The target is an Amphi-Trp domain-containing protein from bacteria.

Target sequence: MRQAKTSFRHESLQDSKSIQDFLKAISKGLNKGSLQFSDEDGKIVMKPEGLLNVKLTASQDEAKHVIDLRISWQVDDGEIDKKTLTIS

Starting nanobody, numbered sequentially along its chain: QGQLVESGGGLVQPGGSLRLSCADAGDLFSFSILAWYRQAPGKERELVARIGVGGSTDYADFVKGRFTISRDNAKSTLYLQMNSLKPEDTAMYYCARWPILSADPNNDYWGQGTRVTVSA

The two are predicted to dock like this:
Amino acid sequence: MRQAKTSFRHESLQDSKSIQDFLKAISKGLNKGSLQFSDEDGKIVMKPEGLLNVKLTASQDEAKHVIDLRISWQVDDGEIDKKTLTIS
Amino acid sequence: QGQLVESGGGLVQPGGSLRLSCADAGDLFSFSILAWYRQAPGKERELVARIGVGGSTDYADFVKGRFTISRDNAKSTLYLQMNSLKPEDTAMYYCARWPILSADPNNDYWGQGTRVTVSA
């Protein structure tokens, strides 16, 4: 399975204050309708549109506690075939 | 206001040392890629060093171990320790920051720069 360079991944250790600031930036981007994720390798720009699906999972398994937040939305027919990106 | 302020430049003799600082008044410093660039008169601005969110570093070839980039997230400050300075290092030095998340696609932030002059 081949993915285009349209994904962004980040992992780091941060204190609660830094994570709070990051969440505020996500909130601001949702309000403006634009989120840009970037690093040394490139950028992804996302523009949330319409109703957004939210899935939240909070778990306390053993010694590990996790909050998973997934926000997703449909875009035009861009998911028909990853090899077929039509830009007229 | 996401303002970057460079300091620590000056006049030094060849072989001397300087420590540049860049203070960031904005948020997301600890989620930002940070960099030093330089520009000599009549030349293009060029990358000197870059430091990632996790602390990984990348240096331009001309640095050859003479400069060290570092960050202090608690003080929201980026540093460049410059040793063994050469006349070729004479330039205006700028810091830049690049948050890994932005609500604005234009995320180039530059300070006004600090001047480094290396002359006999």
């Amino acid at each position: 399975m081949r993915q285009a360079k349209t994904s962004f991944r980040h992992e780091s250790l941060q204190d609660s204050k830094s994570i709070q600031d990051f969440l505020k930036a996500i909130s601001k981007g949702l309000n403006k309708g634009s989120l840009q994720f970037s690093d040394e390798d490139g950028k992804i720009v996302m523009k949330p549109e319409g109703l957004l699906n939210v899935k939240l999972t909070a778990s306390q398994d053993e010694a590990k506690h996790v909050i998973d937040l997934r926000i997703s939305w449909q875009v035009d027919d861009g998911e028909i075939d990853k090899k077929t990106l039509t830009i007229s | 206001q996401g303002q970057l302020v460079e300091s620590g430049g000056g006049l030094v003799q060849p072989g001397g040392s300087l420590r540049l600082s860049c203070a960031d008044a904005g948020d997301l410093f600890s989620f930002s890629i940070l960099a030093w660039y330089r520009q000599a008169p009549g030349k293009e601005r060029e990358l000197v060093a870059r430091i990632g969110v996790g602390g990984s570093t990348d240096y331009a070839d001309f640095v050859k171990g003479r400069f060290t980039i570092s960050r202090d997230n608690a003080k929201s400050t980026l540093y460049l320790q410059m040793n063994s300075l050469k006349p070729e290092d004479t330039a205006m030095y700028y810091c830049a920051r690049w948050p890994i998340l932005s609500a604005d696609p234009n995320n180039d932030y530059w300070g006004q720069g600090t001047r480094v002059t290396v002359s006999a």

Every structure and outcome here reflects a prediction model's view of the interface, not a laboratory measurement.

## Candidate 1

How do F31->W and W98->L affect the starting nanobody? The variant probably outperforms it and becomes the current lead.

In CDR1, W31 keeps phenylalanine's packing against target Q14, S18 and F22, gives up H10, and adds hydrogen bonds to S18. In CDR3, L98 meets target R2, S38 and D39, where tryptophan had no stable contact. These gains seem to outweigh binder S30's lost hydrogen bonds.

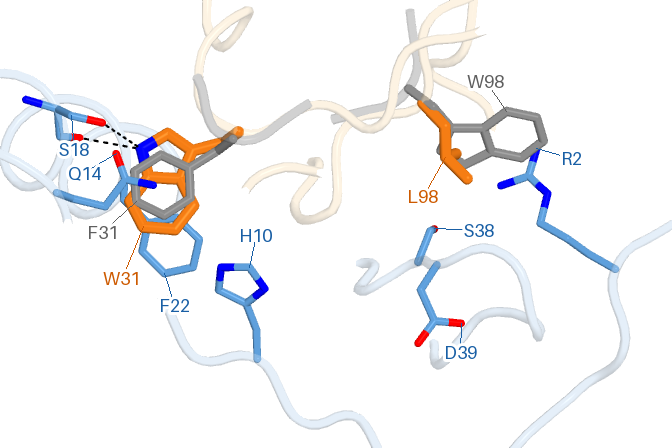
F31->W and W98->L near target R2, S18, F22, S38 and D39, with old side chains gray, new ones orange and target residues blue. Here and below, any dashes link polar atoms that lie close in one sampled model; the discussion ignores those that don't recur across predictions.

## Candidate 2

If R50->K and G54->F were the only differences from the current lead, would binding stay the same? No, it is predicted to decrease, so both are dropped.

In the lead's CDR2, R50 forms a salt bridge with target E40, and G54 grazes target S12. The variant cannot be placed reliably, so poorer reach by lysine or crowding by phenylalanine remains conjecture.

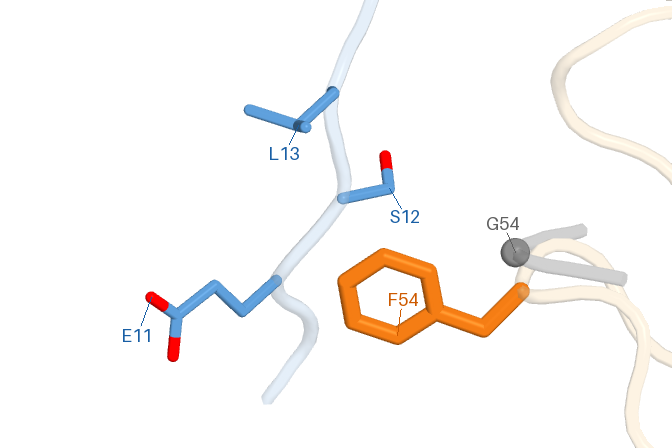
G54->F beside target E11, S12 and L13.

## Candidate 3

Do L28->D and L101->P weaken the interaction? Yes, predicted binding falls sharply, and the lead stands.

Binder L28 normally rests against target D21 and A25, and binder L101 against target F22, A25, I26 and F37. No dependable pose emerges, but aspartate could repel D21, while proline could distort CDR3 and sacrifice hydrophobic packing.

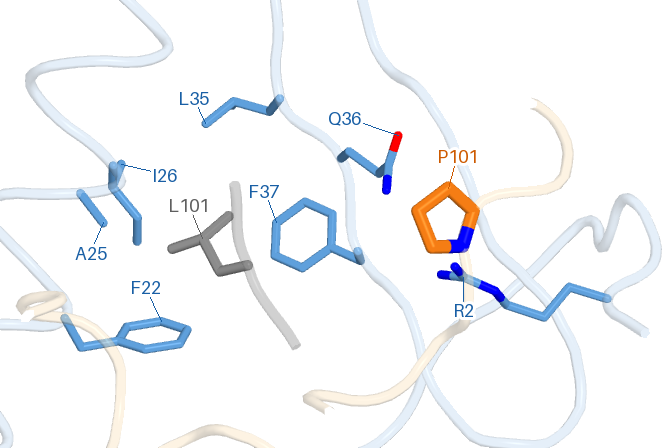
L101->P, overlaid on the earlier pose, near target F22, A25, I26 and F37.

## Candidate 4

Briefly, what do L101->I and D108->E do to binding? They are predicted to improve it, and both carry forward.

I101 retains leucine's contacts and also reaches target L35, suggesting that its branching suits this hydrophobic patch. E108 preserves the salt bridge to target R2 with a longer side chain. Binder S30 and N107 gain hydrogen bonds to target S18 and S38, respectively. Neither substitution can be credited alone.

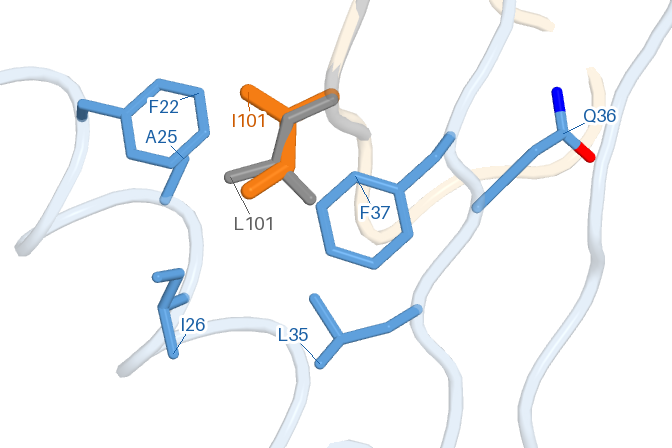
L101->I among target F22, A25, I26, L35 and F37.

## Candidate 5

Is a variant with W31->H and A103->Y worth synthesizing for tighter binding? No, it is expected to bind worse than the current lead, which stays.

H31 touches only target F22, losing tryptophan's contacts with Q14 and S18. Y103 spreads over target A25, K28 and K32 but lacks alanine's backbone hydrogen bond to K32. Its extra packing apparently fails to cover the losses.

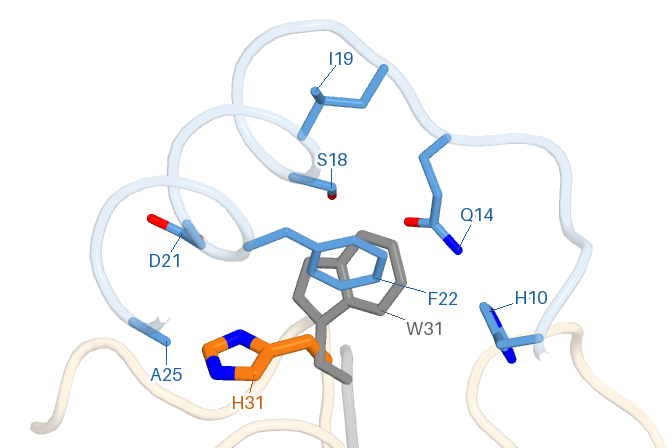
W31->H near target Q14, S18 and F22.

## Candidate 6

Are S102->L and A103->S bad news for binding? Yes, modelled binding suffers, and neither is kept.

L102 maintains the backbone pairing with target Q36 and adds packing there. S103 still touches target K28, but alanine's backbone hydrogen bond to target K32 disappears, as does binder N107's bond to target S38. Those polar losses may explain the decline.

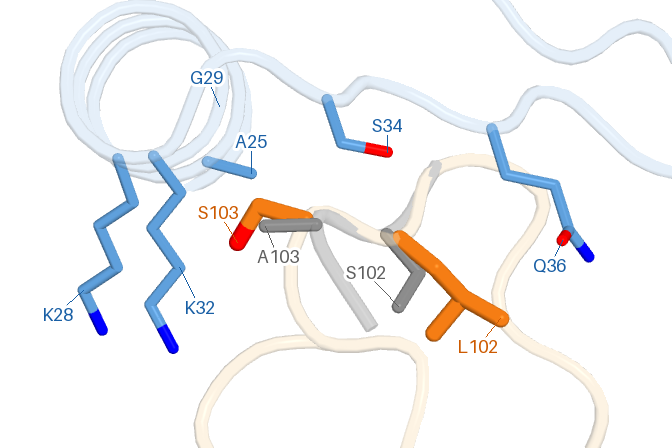
S102->L and A103->S near target K28, K32 and Q36.

## Candidate 7

How does a variant with W31->F and I100->R compare with the current lead? It probably underperforms by a wide margin and is set aside.

The lead's I100 lies against target F8, H10 and F22, an aromatic surface where burying a charge could be costly. Phenylalanine also lacks tryptophan's ring NH for bonding to target S18. Both explanations are inferences, since the variant's placement is uncertain.

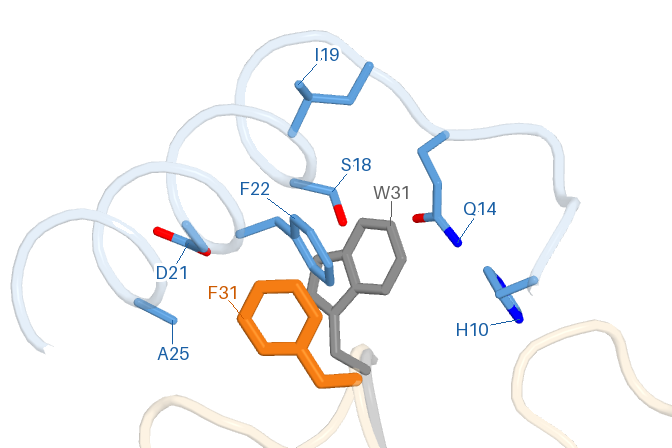
W31->F, overlaid on the earlier pose, near target Q14, S18 and F22.

## Candidate 8

Would binding stay the same with only I33->H and I101->W changed? No, it is predicted to drop steeply, leaving the lead in place.

Binder I33 contacts target D39, while I101 fits between the target's helix and its strand residues L35 and F37. Tryptophan may be too large for that space, though there is no trustworthy pose to test this, and histidine may contribute.

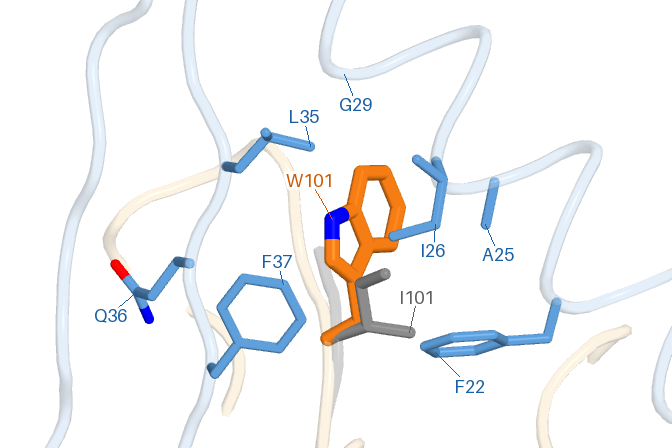
I101->W among target F22, I26, L35 and F37.

## Candidate 9

Do W31->F and N107->Y loosen the interaction? Yes, according to the prediction, so neither is retained.

F31 adds packing against target H10 but forfeits the hydrogen bonds to S18. In CDR3, Y107 finds no lasting contact, whereas asparagine bonds to target Q36 and S38. Binder D27 also approaches the like-charged target D21, a possible further cost.

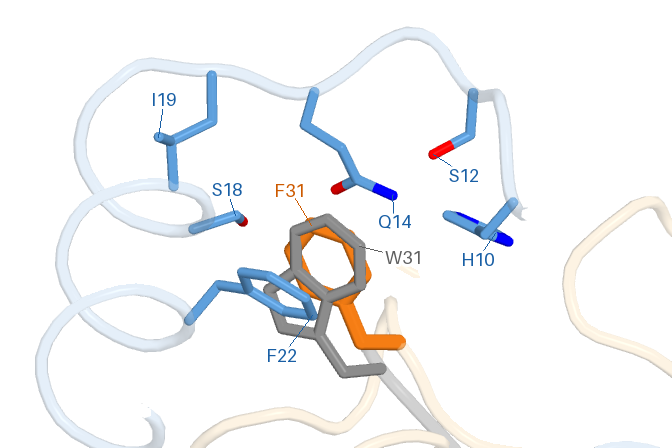
W31->F beside target H10, Q14, S18 and F22.

## Candidate 10

In short, what is the effect of W31->Y and E108->Q? They impair computed binding, and the lead is unchanged.

Y31 retains aromatic packing and a hydrogen bond to the backbone of target S18, but misses the bond to its side chain. Neutral Q108 loses the salt bridge to target R2. Either loss could matter.

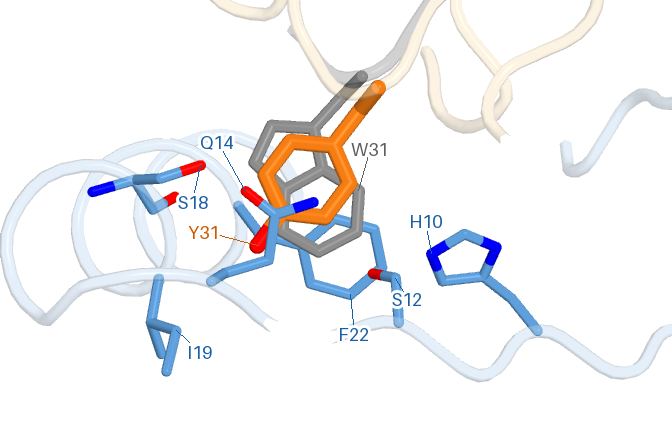
W31->Y beside target H10, Q14, S18 and F22.

## Candidate 11

Would I100->Q with I101->L be worth making for higher affinity? No, predicted affinity is lower, so the lead keeps both isoleucines.

Q100 preserves the backbone pairing with target S38 and adds a hydrogen bond to H10, but leaves F22. L101 lacks isoleucine's contact with target L35. The new polar bond seems a poor trade for hydrophobic coverage.

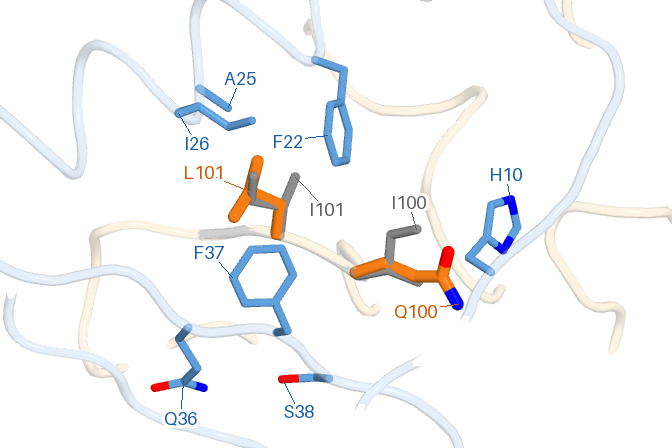
I100->Q and I101->L near target H10, F22, F37 and S38.

## Candidate 12

Do S30->Q and G52->R spell trouble for binding? No, predicted binding rises, and this variant becomes the current lead.

In CDR1, the longer Q30 hydrogen-bonds to target D21 in place of S18. In CDR2, R52 forms a salt bridge with target E40, where glycine had no consistent contact. The new charge pair plausibly helps, despite binder D58 now lying near the like-charged E40, but the two substitutions are not tested separately.

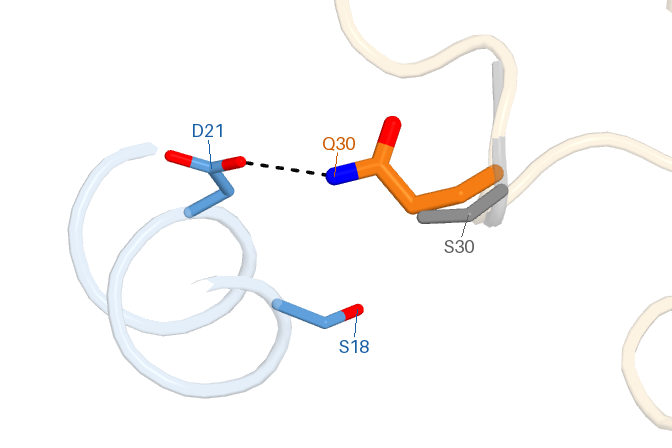
S30->Q beside target S18 and D21.

## Candidate 13

How do W31->S and I100->S fare against the current lead? They probably do far worse, and both are discarded.

S31 still touches target S18 and F22 but loses the hydrogen bonds to S18. S100 engages target S38 while abandoning F8, H10 and F22. The binder shifts, its P99 takes over that aromatic surface, and its R52 loses the salt bridge to target E40. Small polar side chains appear unable to hold the original arrangement.

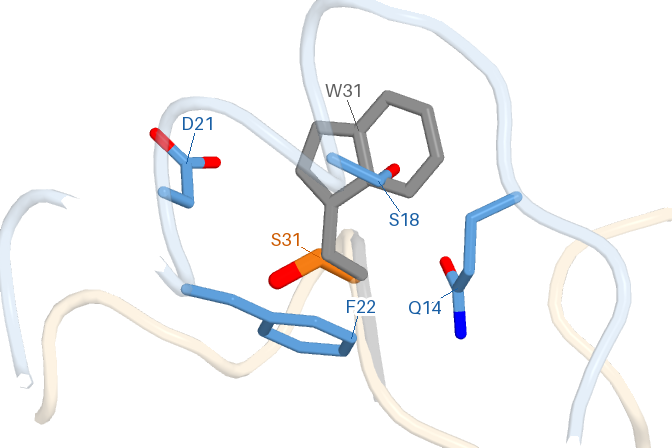
W31->S near target Q14, S18, D21 and F22, with the old binder overlaid on the new pose.

## Candidate 14

If only W31->F and L98->K changed, would binding hold steady? No, a large decrease is predicted, and the lead remains.

F31 again lacks the hydrogen bonds to target S18. K98 merely brushes target S38 and D39 and loses leucine's contact with R2, while binder E108's salt bridge to R2 disappears. A positive charge so near the target's arginine may be unfavorable.

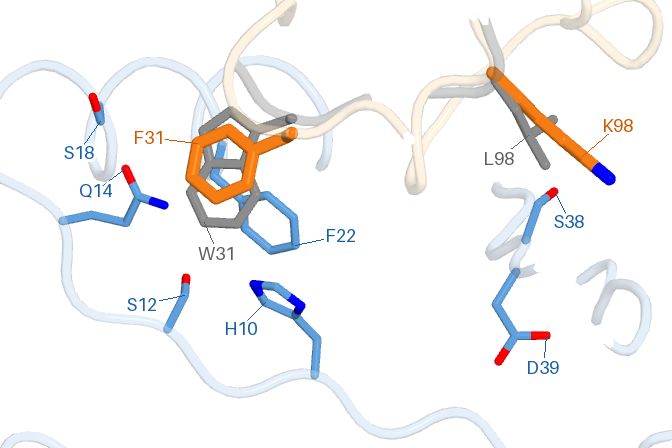
W31->F and L98->K near target S18, F22, S38 and D39.

## Candidate 15

Is the interaction weaker with R50->F and L98->Y? Yes, it is modelled as weaker, so neither carries forward.

F50 still contacts target E40, but without a complementary charge. Y98 touches target R2 while leaving S38 and D39, and binder N107 and E108 lose their respective bonds to S38 and R2. Like the starting tryptophan, tyrosine may be too bulky here.

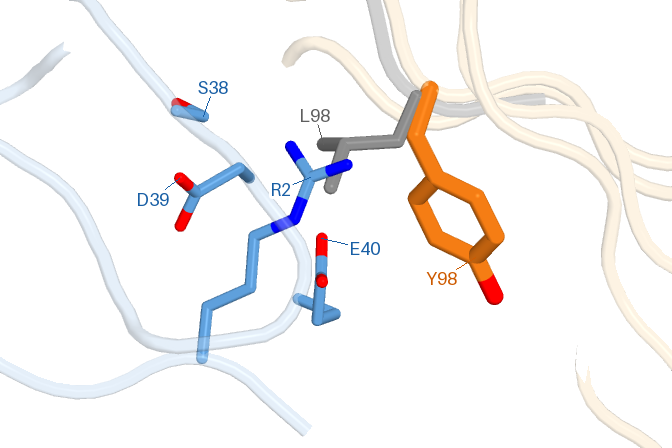
L98->Y near target R2, S38, D39 and E40.

## Candidate 16

In brief, what follows from Q30->S and W31->F? Predicted binding declines, and the lead holds.

S30 exchanges glutamine's hydrogen bond to target D21 for bonds to Q14 and S18. F31 gains target H10 but loses tryptophan's bonds to S18, and binder L28 leaves target A25. Serine's bonds apparently cannot compensate.

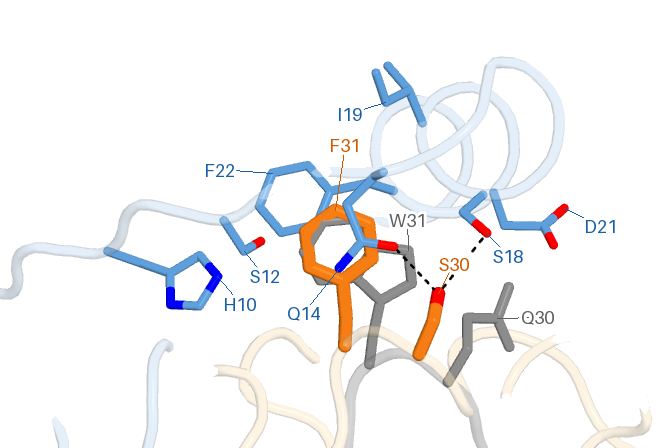
Q30->S and W31->F near target Q14, S18, D21 and F22.

## Candidate 17

Are L28->F and E108->D worth building in for a tighter binder? No, the pair is expected to bind worse and is not adopted.

F28 adds target F22 to leucine's contacts, but D108 loses the salt bridge to target R2, and binder N107 loses its bond to target S38. Aspartate does form that bridge in an earlier lead, so its shorter reach may make the pairing less dependable without forbidding it.

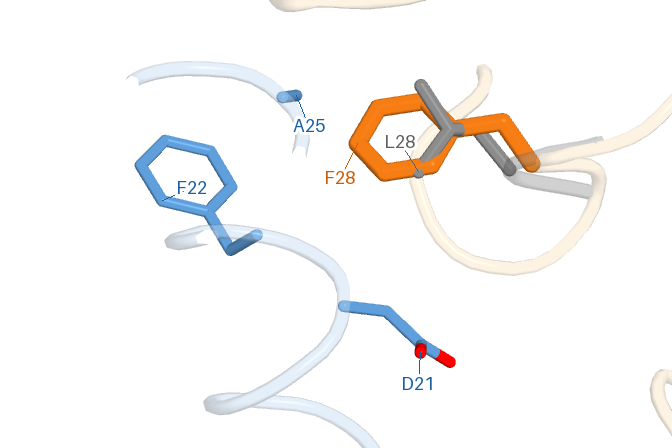
L28->F beside target D21, F22 and A25.

## What the predictions favor

Candidate 12 is the best overall, with far better predicted binding than the start. It carries S30->Q, F31->W, G52->R, W98->L, L101->I and D108->E.

Its sequence: QGQLVESGGGLVQPGGSLRLSCADAGDLFQWSILAWYRQAPGKERELVARIRVGGSTDYADFVKGRFTISRDNAKSTLYLQMNSLKPEDTAMYYCARLPIISADPNNEYWGQGTRVTVSA

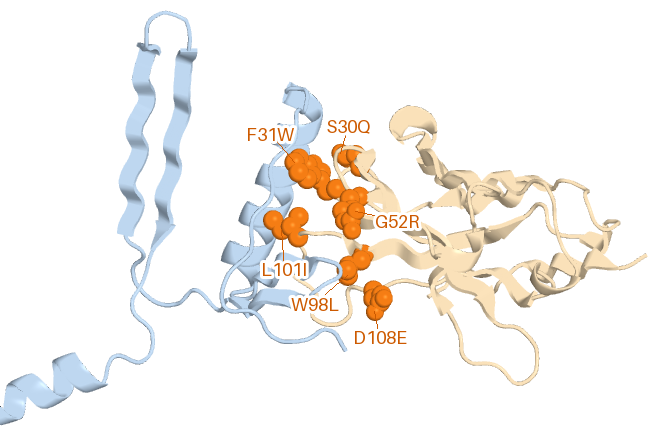
The whole final complex, with the target pale blue, the binder pale orange and side chains that differ from the start as orange spheres.

Because substitutions come in pairs, preferences at single positions are inferences. The predictions favor a hydrophobic center around target F22. Binder W31 combines a broad ring with hydrogen bonding to target S18, I100 covers the target's aromatic patch, and I101 fits between helix and strand. Binder L28 and L98 extend the packing, while the backbones of I100 and S102 pair with target S38 and Q36.

Around that center, they favor complementary polar groups: binder R50 and R52 near target E40, E108 opposite target R2, and the amides Q30 and N107 bonding to target D21 and S38.

They disfavor designs that replace the binder's W31, put polar or charged side chains at 100, place proline or tryptophan at 101, or bring lysine or an aromatic ring to 98. Extra packing also seems a poor bargain when it comes with the loss of the surrounding hydrogen bonds and salt bridges.